An aspartate juts from a helix of the target, the molecular chaperone DnaJ from Variovorax, and the starting nanobody gathers CDR1 and CDR2 side chains around it. All structures and binding outcomes here come from computation, not measurement.

Target sequence: MLPRAMPALLLAILCESGAHAQQLPADAPPSQENTIGYASPEDALKALQAKPGVNIREENDWFVIDDASEKTLWSIATPRHAVYPTAVKRTLVQEKEKEKIDIRMQVLCGADKALCDDLVEQFRKVNAGLAESLNRKR

Starting nanobody: EVQLLESGGGEVQPGGSLRLSCAASGFPLDDYWTHWYRQAPGKQREWVSTITFKGRIGYAESVKGRFTISRDNAKNTLYLQMSSLRAEDTAVYYCARDENTPGLSRVWGQGTLVTVKP

Co-folded model of the target and the binder:
Amino acid sequence: MLPRAMPALLLAILCESGAHAQQLPADAPPSQENTIGYASPEDALKALQAKPGVNIREENDWFVIDDASEKTLWSIATPRHAVYPTAVKRTLVQEKEKEKIDIRMQVLCGADKALCDDLVEQFRKVNAGLAESLNRKR
Amino acid sequence: EVQLLESGGGEVQPGGSLRLSCAASGFPLDDYWTHWYRQAPGKQREWVSTITFKGRIGYAESVKGRFTISRDNAKNTLYLQMSSLRAEDTAVYYCARDENTPGLSRVWGQGTLVTVKP
């Protein structure tokens, strides 16, 4: 018997909270409505730093995080990056019907909207090239 | 060889204005994200402003309404127009070019000093 009381989802839906790094309510439930599976890029980084078996490096104001167990590469902006705060989650998926590899991308971007839009476009171009390269090796 | 060369720094009174220039060579500016950063004495480098390859613009909250980034593609030059300058704007200002893929190398200029005298 599990009565569900989930009031914190309203705070996650307001996205403006992601632009204020200090706004993260400590009582927000981990099951947020955002696409990366965390309420904020900082929450994602903390969880990944605590997860066994992930490789983390810092490169040009990005944390680059390889979570091989989930076939997932994370790019999380450091505070010095123009797009801070931002997390980009990229997961390799293989669709049965097409028998090809694709990249599912989920982004939580708290920078100026104009920068967020161009960042997403940049990643889409990179992902398309990576997916093409992976499928040619078959 | 890819190079960035800043100029236009100097001393200015509070409330004054300066225009910084960053001459780029070895690459077209409008193919990259390009930025202004600054570093005050004893502090970490901080982001100031960005113009993307599509010409979209972002500013740090501390400079919004006072600084304007722009780009002249014919001269291959990035600019930062600074107005309403304050003592806390005193810093070495750097331009930078970012690659279009996260985690790749970034190119920096040598910096130009801006001093806002009290």

Numbering is sequential along each chain, with no antibody scheme. The aspartate is target D118, met by binder W33, T52, K54 and R56. Each mutant is built on the working design, the best so far, and compared with it.

## Mutant 1: position 102

What does P102->Q do in CDR3?

Result: Predicted affinity is lower, so proline stays. P102 rests against target W62 and F123, whereas glutamine contacts V126 instead. A compact nonpolar ring probably suits those aromatics better than a flexible amide.

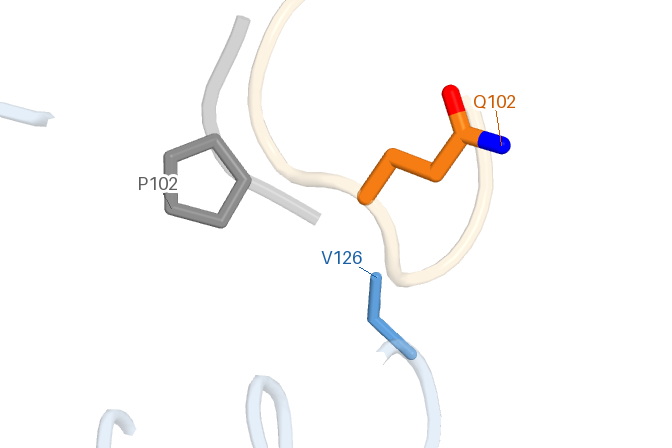
P102->Q near target V126, with the old binder laid onto the new pose; the old side chain is gray, the new one orange and the target blue. Only one of the repeated predictions is pictured each time, with dashes for its possible hydrogen bonds; the text goes by what most predictions agree on, which may be fewer bonds.

## Mutant 2: position 58

How does G58->F fare in CDR2?

Result: Predicted affinity is about the same, and glycine stays. G58 only grazes the target, while phenylalanine lies against its D112, A114 and L115. Losses elsewhere may offset this, including binder W33's contact with target V83.

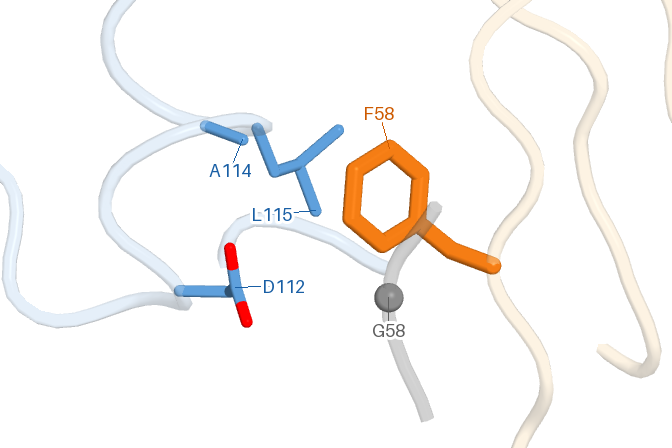
G58->F beside target D112, A114 and L115.

## Mutant 3: position 101

Does T101->S in CDR3 make a difference?

Result: The mutant is expected to bind about as well, and is not kept. Threonine leans on target V126, which serine, a methyl group smaller, hardly reaches. That contact seems to matter little here.

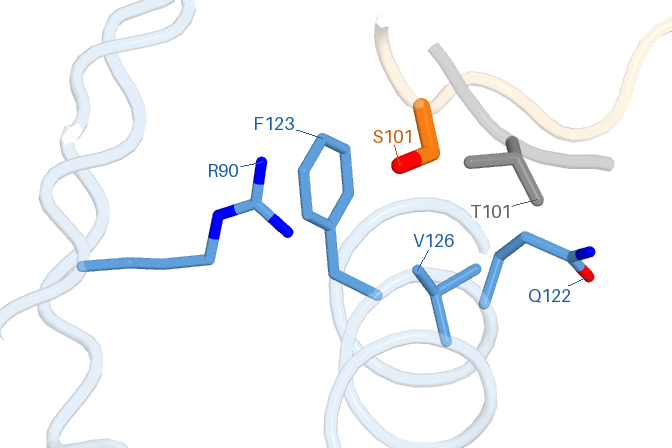
T101->S with target R90, Q122, F123 and V126.

## Mutant 4: positions 56 and 58

What follows from R56->A + G58->F in CDR2?

Result: This is expected to be a far weaker binder, and both mutations are dropped. Alanine cannot keep arginine's salt bridge to target D118, and no reliable bound arrangement emerges. Since G58->F alone is neutral, suspicion falls on R56->A or the combination.

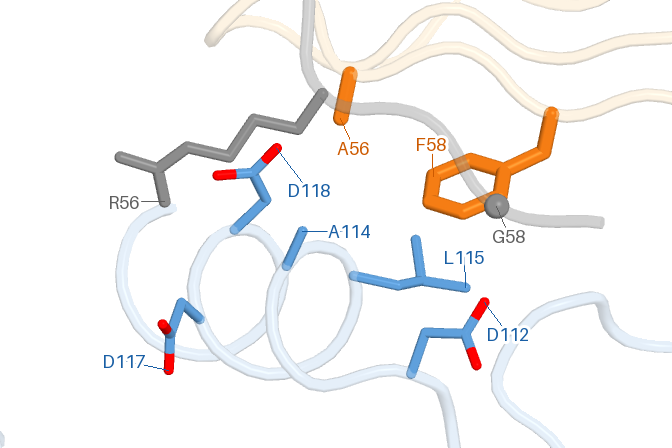
R56->A + G58->F with target D112, A114, L115, D117 and D118.

## Mutant 5: position 33

What happens with W33->L in CDR1?

Result: Predicted affinity is far lower, so tryptophan remains. Its broad ring covers target V83, L115, D118 and L119 and donates a hydrogen bond to Q122. The mutant cannot be placed with confidence, plausibly because leucine is too small to span this largely nonpolar patch.

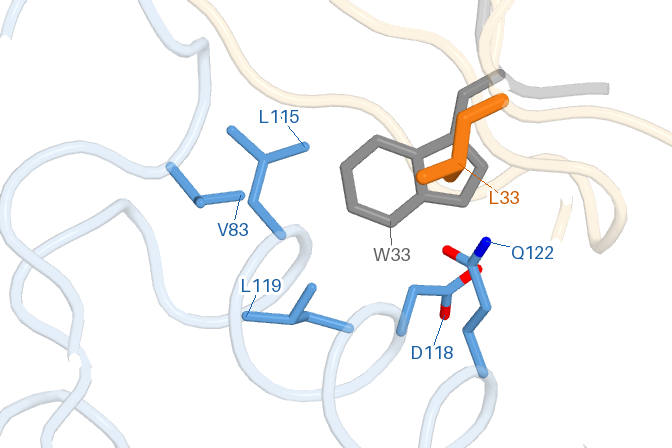
W33->L among target V83, L115, D118, L119 and Q122.

## Mutant 6: positions 52 and 101

How does T52->Y + T101->G, spanning CDR2 and CDR3, turn out?

Result: A much weaker binder is expected, and neither mutation is kept. T52 hydrogen-bonds to target D118 and T101 touches target V126, but the mutant's placement is uncertain. Tyrosine may crowd the helix, or glycine may loosen CDR3; the effects are not separated.

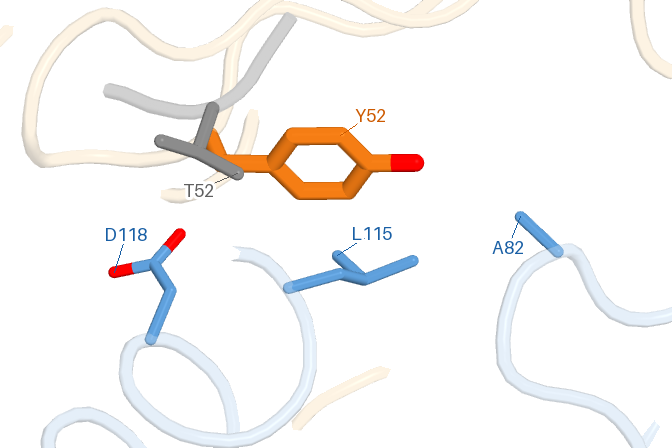
T52->Y near target A82, L115 and D118.

## Mutant 7: positions 54 and 106

What is the effect of K54->H + R106->S, in CDR2 and CDR3?

Result: Predicted affinity falls sharply, leaving the working design unchanged. Histidine replaces lysine's salt bridge to target E121 with hydrogen bonds to D118 and E121. Serine loses arginine's bridge to target D61 and finds no lasting partner. Removing positive charge opposite acidic residues is a likely cause, though either mutation could dominate.

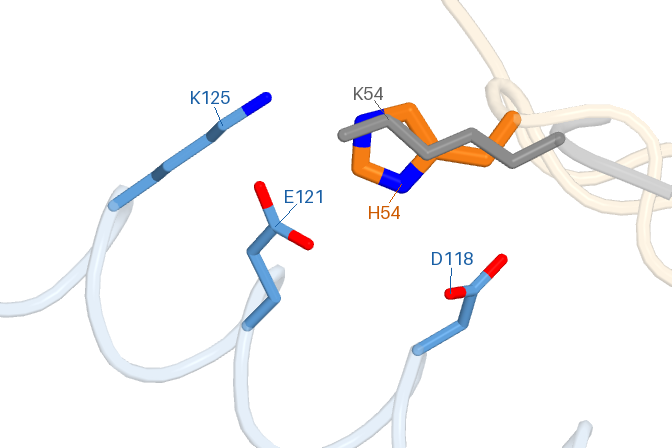
K54->H with target D118, E121 and K125.

## Mutant 8: position 57

Where does I57->T in CDR2 lead?

Result: Predicted affinity is higher, and T57 enters the working design. Both side chains merely brush the target. Elsewhere, binder Y37 moves its hydrogen bond from target R80 to D61, and binder T50 shifts from target L115 to A82. These contacts do not clearly explain the gain.

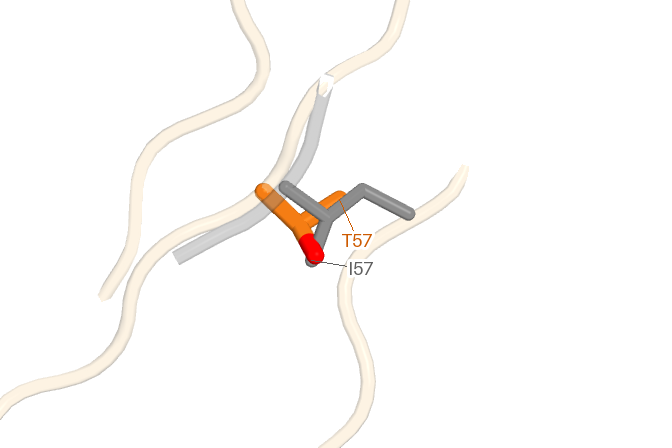
I57->T, with no target residue close enough to draw.

## Mutant 9: positions 54 and 100

What comes of K54->R + N100->V, in CDR2 and CDR3?

Result: The mutant is expected to be a stronger binder, and both mutations carry forward. Lysine forms a salt bridge only with target E121, while arginine's broader charged group also pairs with D118. N100 hydrogen-bonds to target H81; valine bonds through its backbone to target W62 and H81 and nestles against L119 and Q122. Either change could supply the gain.

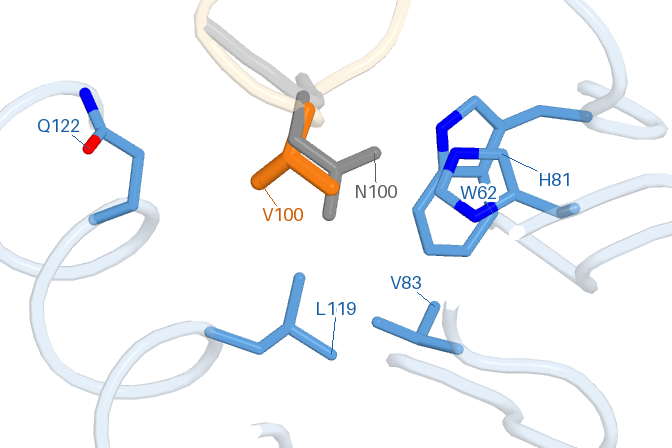
N100->V among target W62, H81, V83, L119 and Q122.

## Mutant 10: positions 56 and 103

How does the design respond to R56->W + G103->F, in CDR2 and CDR3?

Result: Predicted affinity is much lower, so the pair is discarded. Tryptophan lies against target A114 and D118 but lacks arginine's salt bridge. Phenylalanine reaches target R90 and V126, where glycine offers little contact. The lost charge or added bulk at binder position 56 may be responsible, but neither mutation is tested alone.

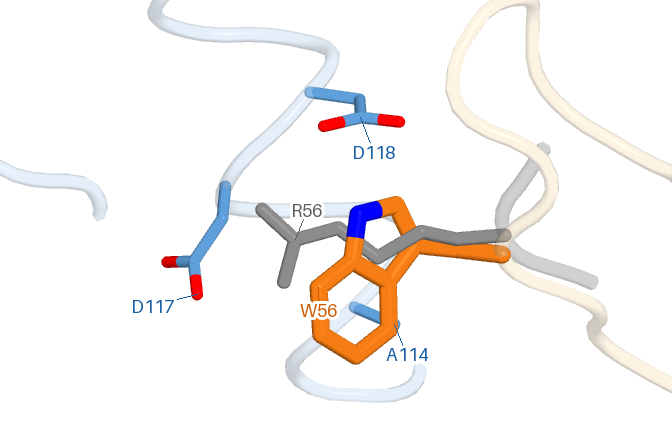
R56->W beside target A114, D117 and D118.

## Mutant 11: position 58

What does G58->R change in CDR2?

Result: Expected binding is essentially level, and glycine remains. Unlike glycine, arginine hydrogen-bonds to the target backbone at A82 and Y84 and rests on A111 and L115. Meanwhile binder K64 loses its salt bridge to target D112, so gains and losses may cancel.

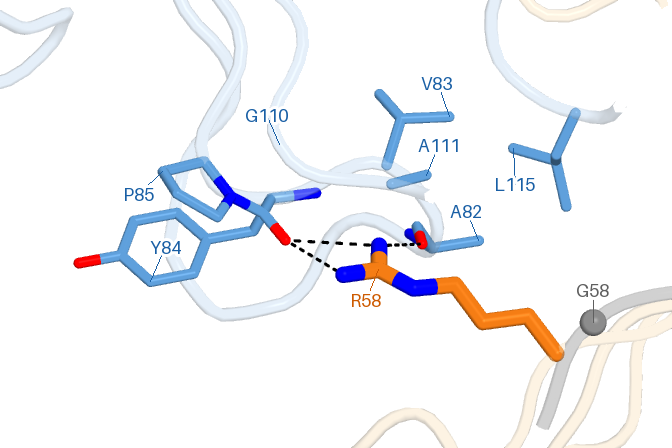
G58->R with target A82, V83, Y84, A111 and L115.

## Mutant 12: positions 100 and 103

How does V100->G + G103->Y play out in CDR3?

Result: A stronger binder is expected, and both mutations join the working design. G100 gives up valine's contacts with target L119 and Q122 but keeps the backbone hydrogen bonds. Y103 turns a nearly idle position into one that fits against target V64, R90 and V126 and hydrogen-bonds to R90. A ring with a polar tip plausibly suits this mixed surface, although glycine's flexibility may also contribute.

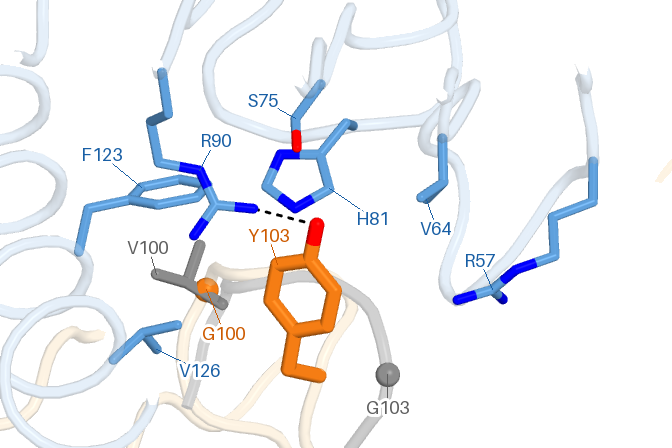
V100->G + G103->Y with target V64, H81, R90, F123 and V126.

## Mutant 13: position 58

Does G58->A in CDR2 alter the picture?

Result: Predicted affinity holds steady, and alanine is not adopted. Glycine skims target L115, while the added methyl touches target A82. As with phenylalanine and arginine, extra contact here brings no evident benefit.

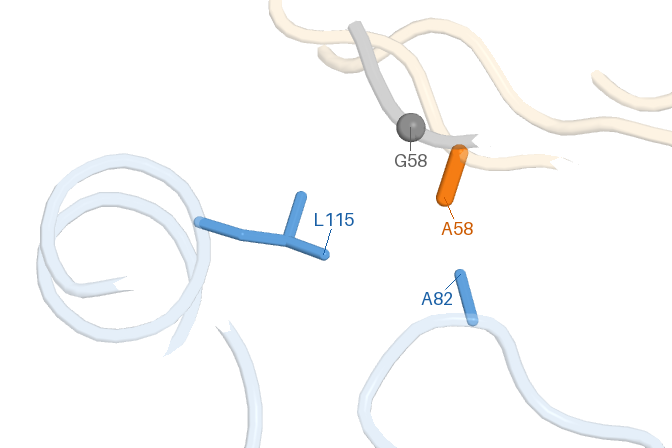
G58->A near target A82 and L115.

## Mutant 14: positions 53 and 56

What does F53->Y + R56->M do in CDR2?

Result: Similar binding is expected, so the working design stands. Tyrosine keeps phenylalanine's contacts with target D118 and Q122 but loses E121. By now binder R56 only rests on target A114, which methionine also does. Its charge may be dispensable because binder R54 supplies the bridge to target D118.

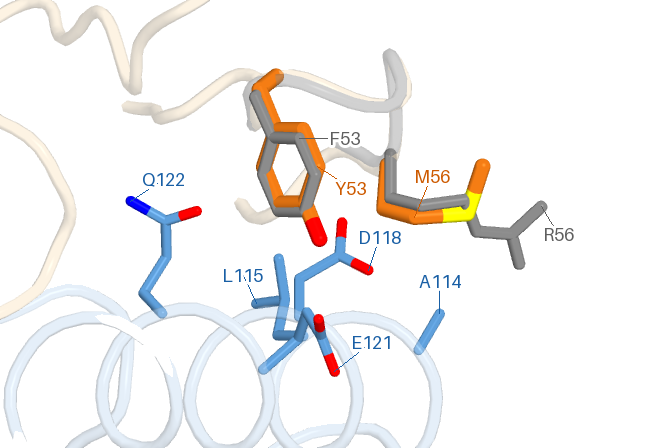
F53->Y + R56->M with target A114, L115, D118, E121 and Q122.

## Mutant 15: positions 52 and 105

How does T52->H + S105->T fare, in CDR2 and CDR3?

Result: Predicted affinity is far lower, and neither mutation is retained. Histidine preserves threonine's hydrogen bond to target D118, and binder position 105 scarcely meets target N60 either way. Neighboring binder F53, however, loses contact with target D118 and E121. The larger histidine may disturb CDR2, though the contacts leave so large a drop poorly explained.

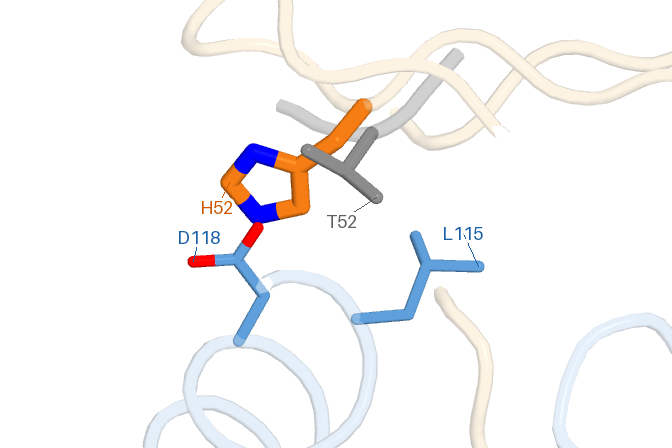
T52->H beside target L115 and D118.

## What the predictions favor

The best design is mutant 12, carrying K54->R + I57->T + N100->G + G103->Y. It is expected to be a far stronger binder than the start, and its interface is modelled with confidence.

Final nanobody: EVQLLESGGGEVQPGGSLRLSCAASGFPLDDYWTHWYRQAPGKQREWVSTITFRGRTGYAESVKGRFTISRDNAKNTLYLQMSSLRAEDTAVYYCARDEGTPYLSRVWGQGTLVTVKP

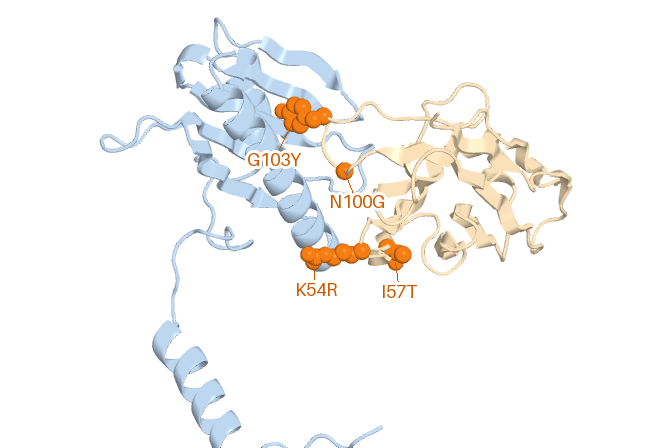
The whole final complex, with the target pale blue, the binder pale orange and side chains that differ from the start as orange spheres.

Along the target's D118 helix, the predictions favor a broad aromatic at binder position 33, a small hydrogen-bonding residue at 52, and a positive charge reaching the aspartate, supplied finally by binder R54. Threonine is preferred to isoleucine at 57 for unclear reasons, while 58 accepts varied side chains without gain.

In CDR3, they favor P102 against target W62 and F123, and Y103 against target V64, R90 and V126, together with G100, which holds on through its backbone. Binder R106 provides a salt bridge to target D61.

The predictions argue against shrinking binder W33 or replacing P102 with a flexible polar residue. Paired mutations also suggest avoiding bulky rings at 52 and the removal of positive charges that are engaged in salt bridges.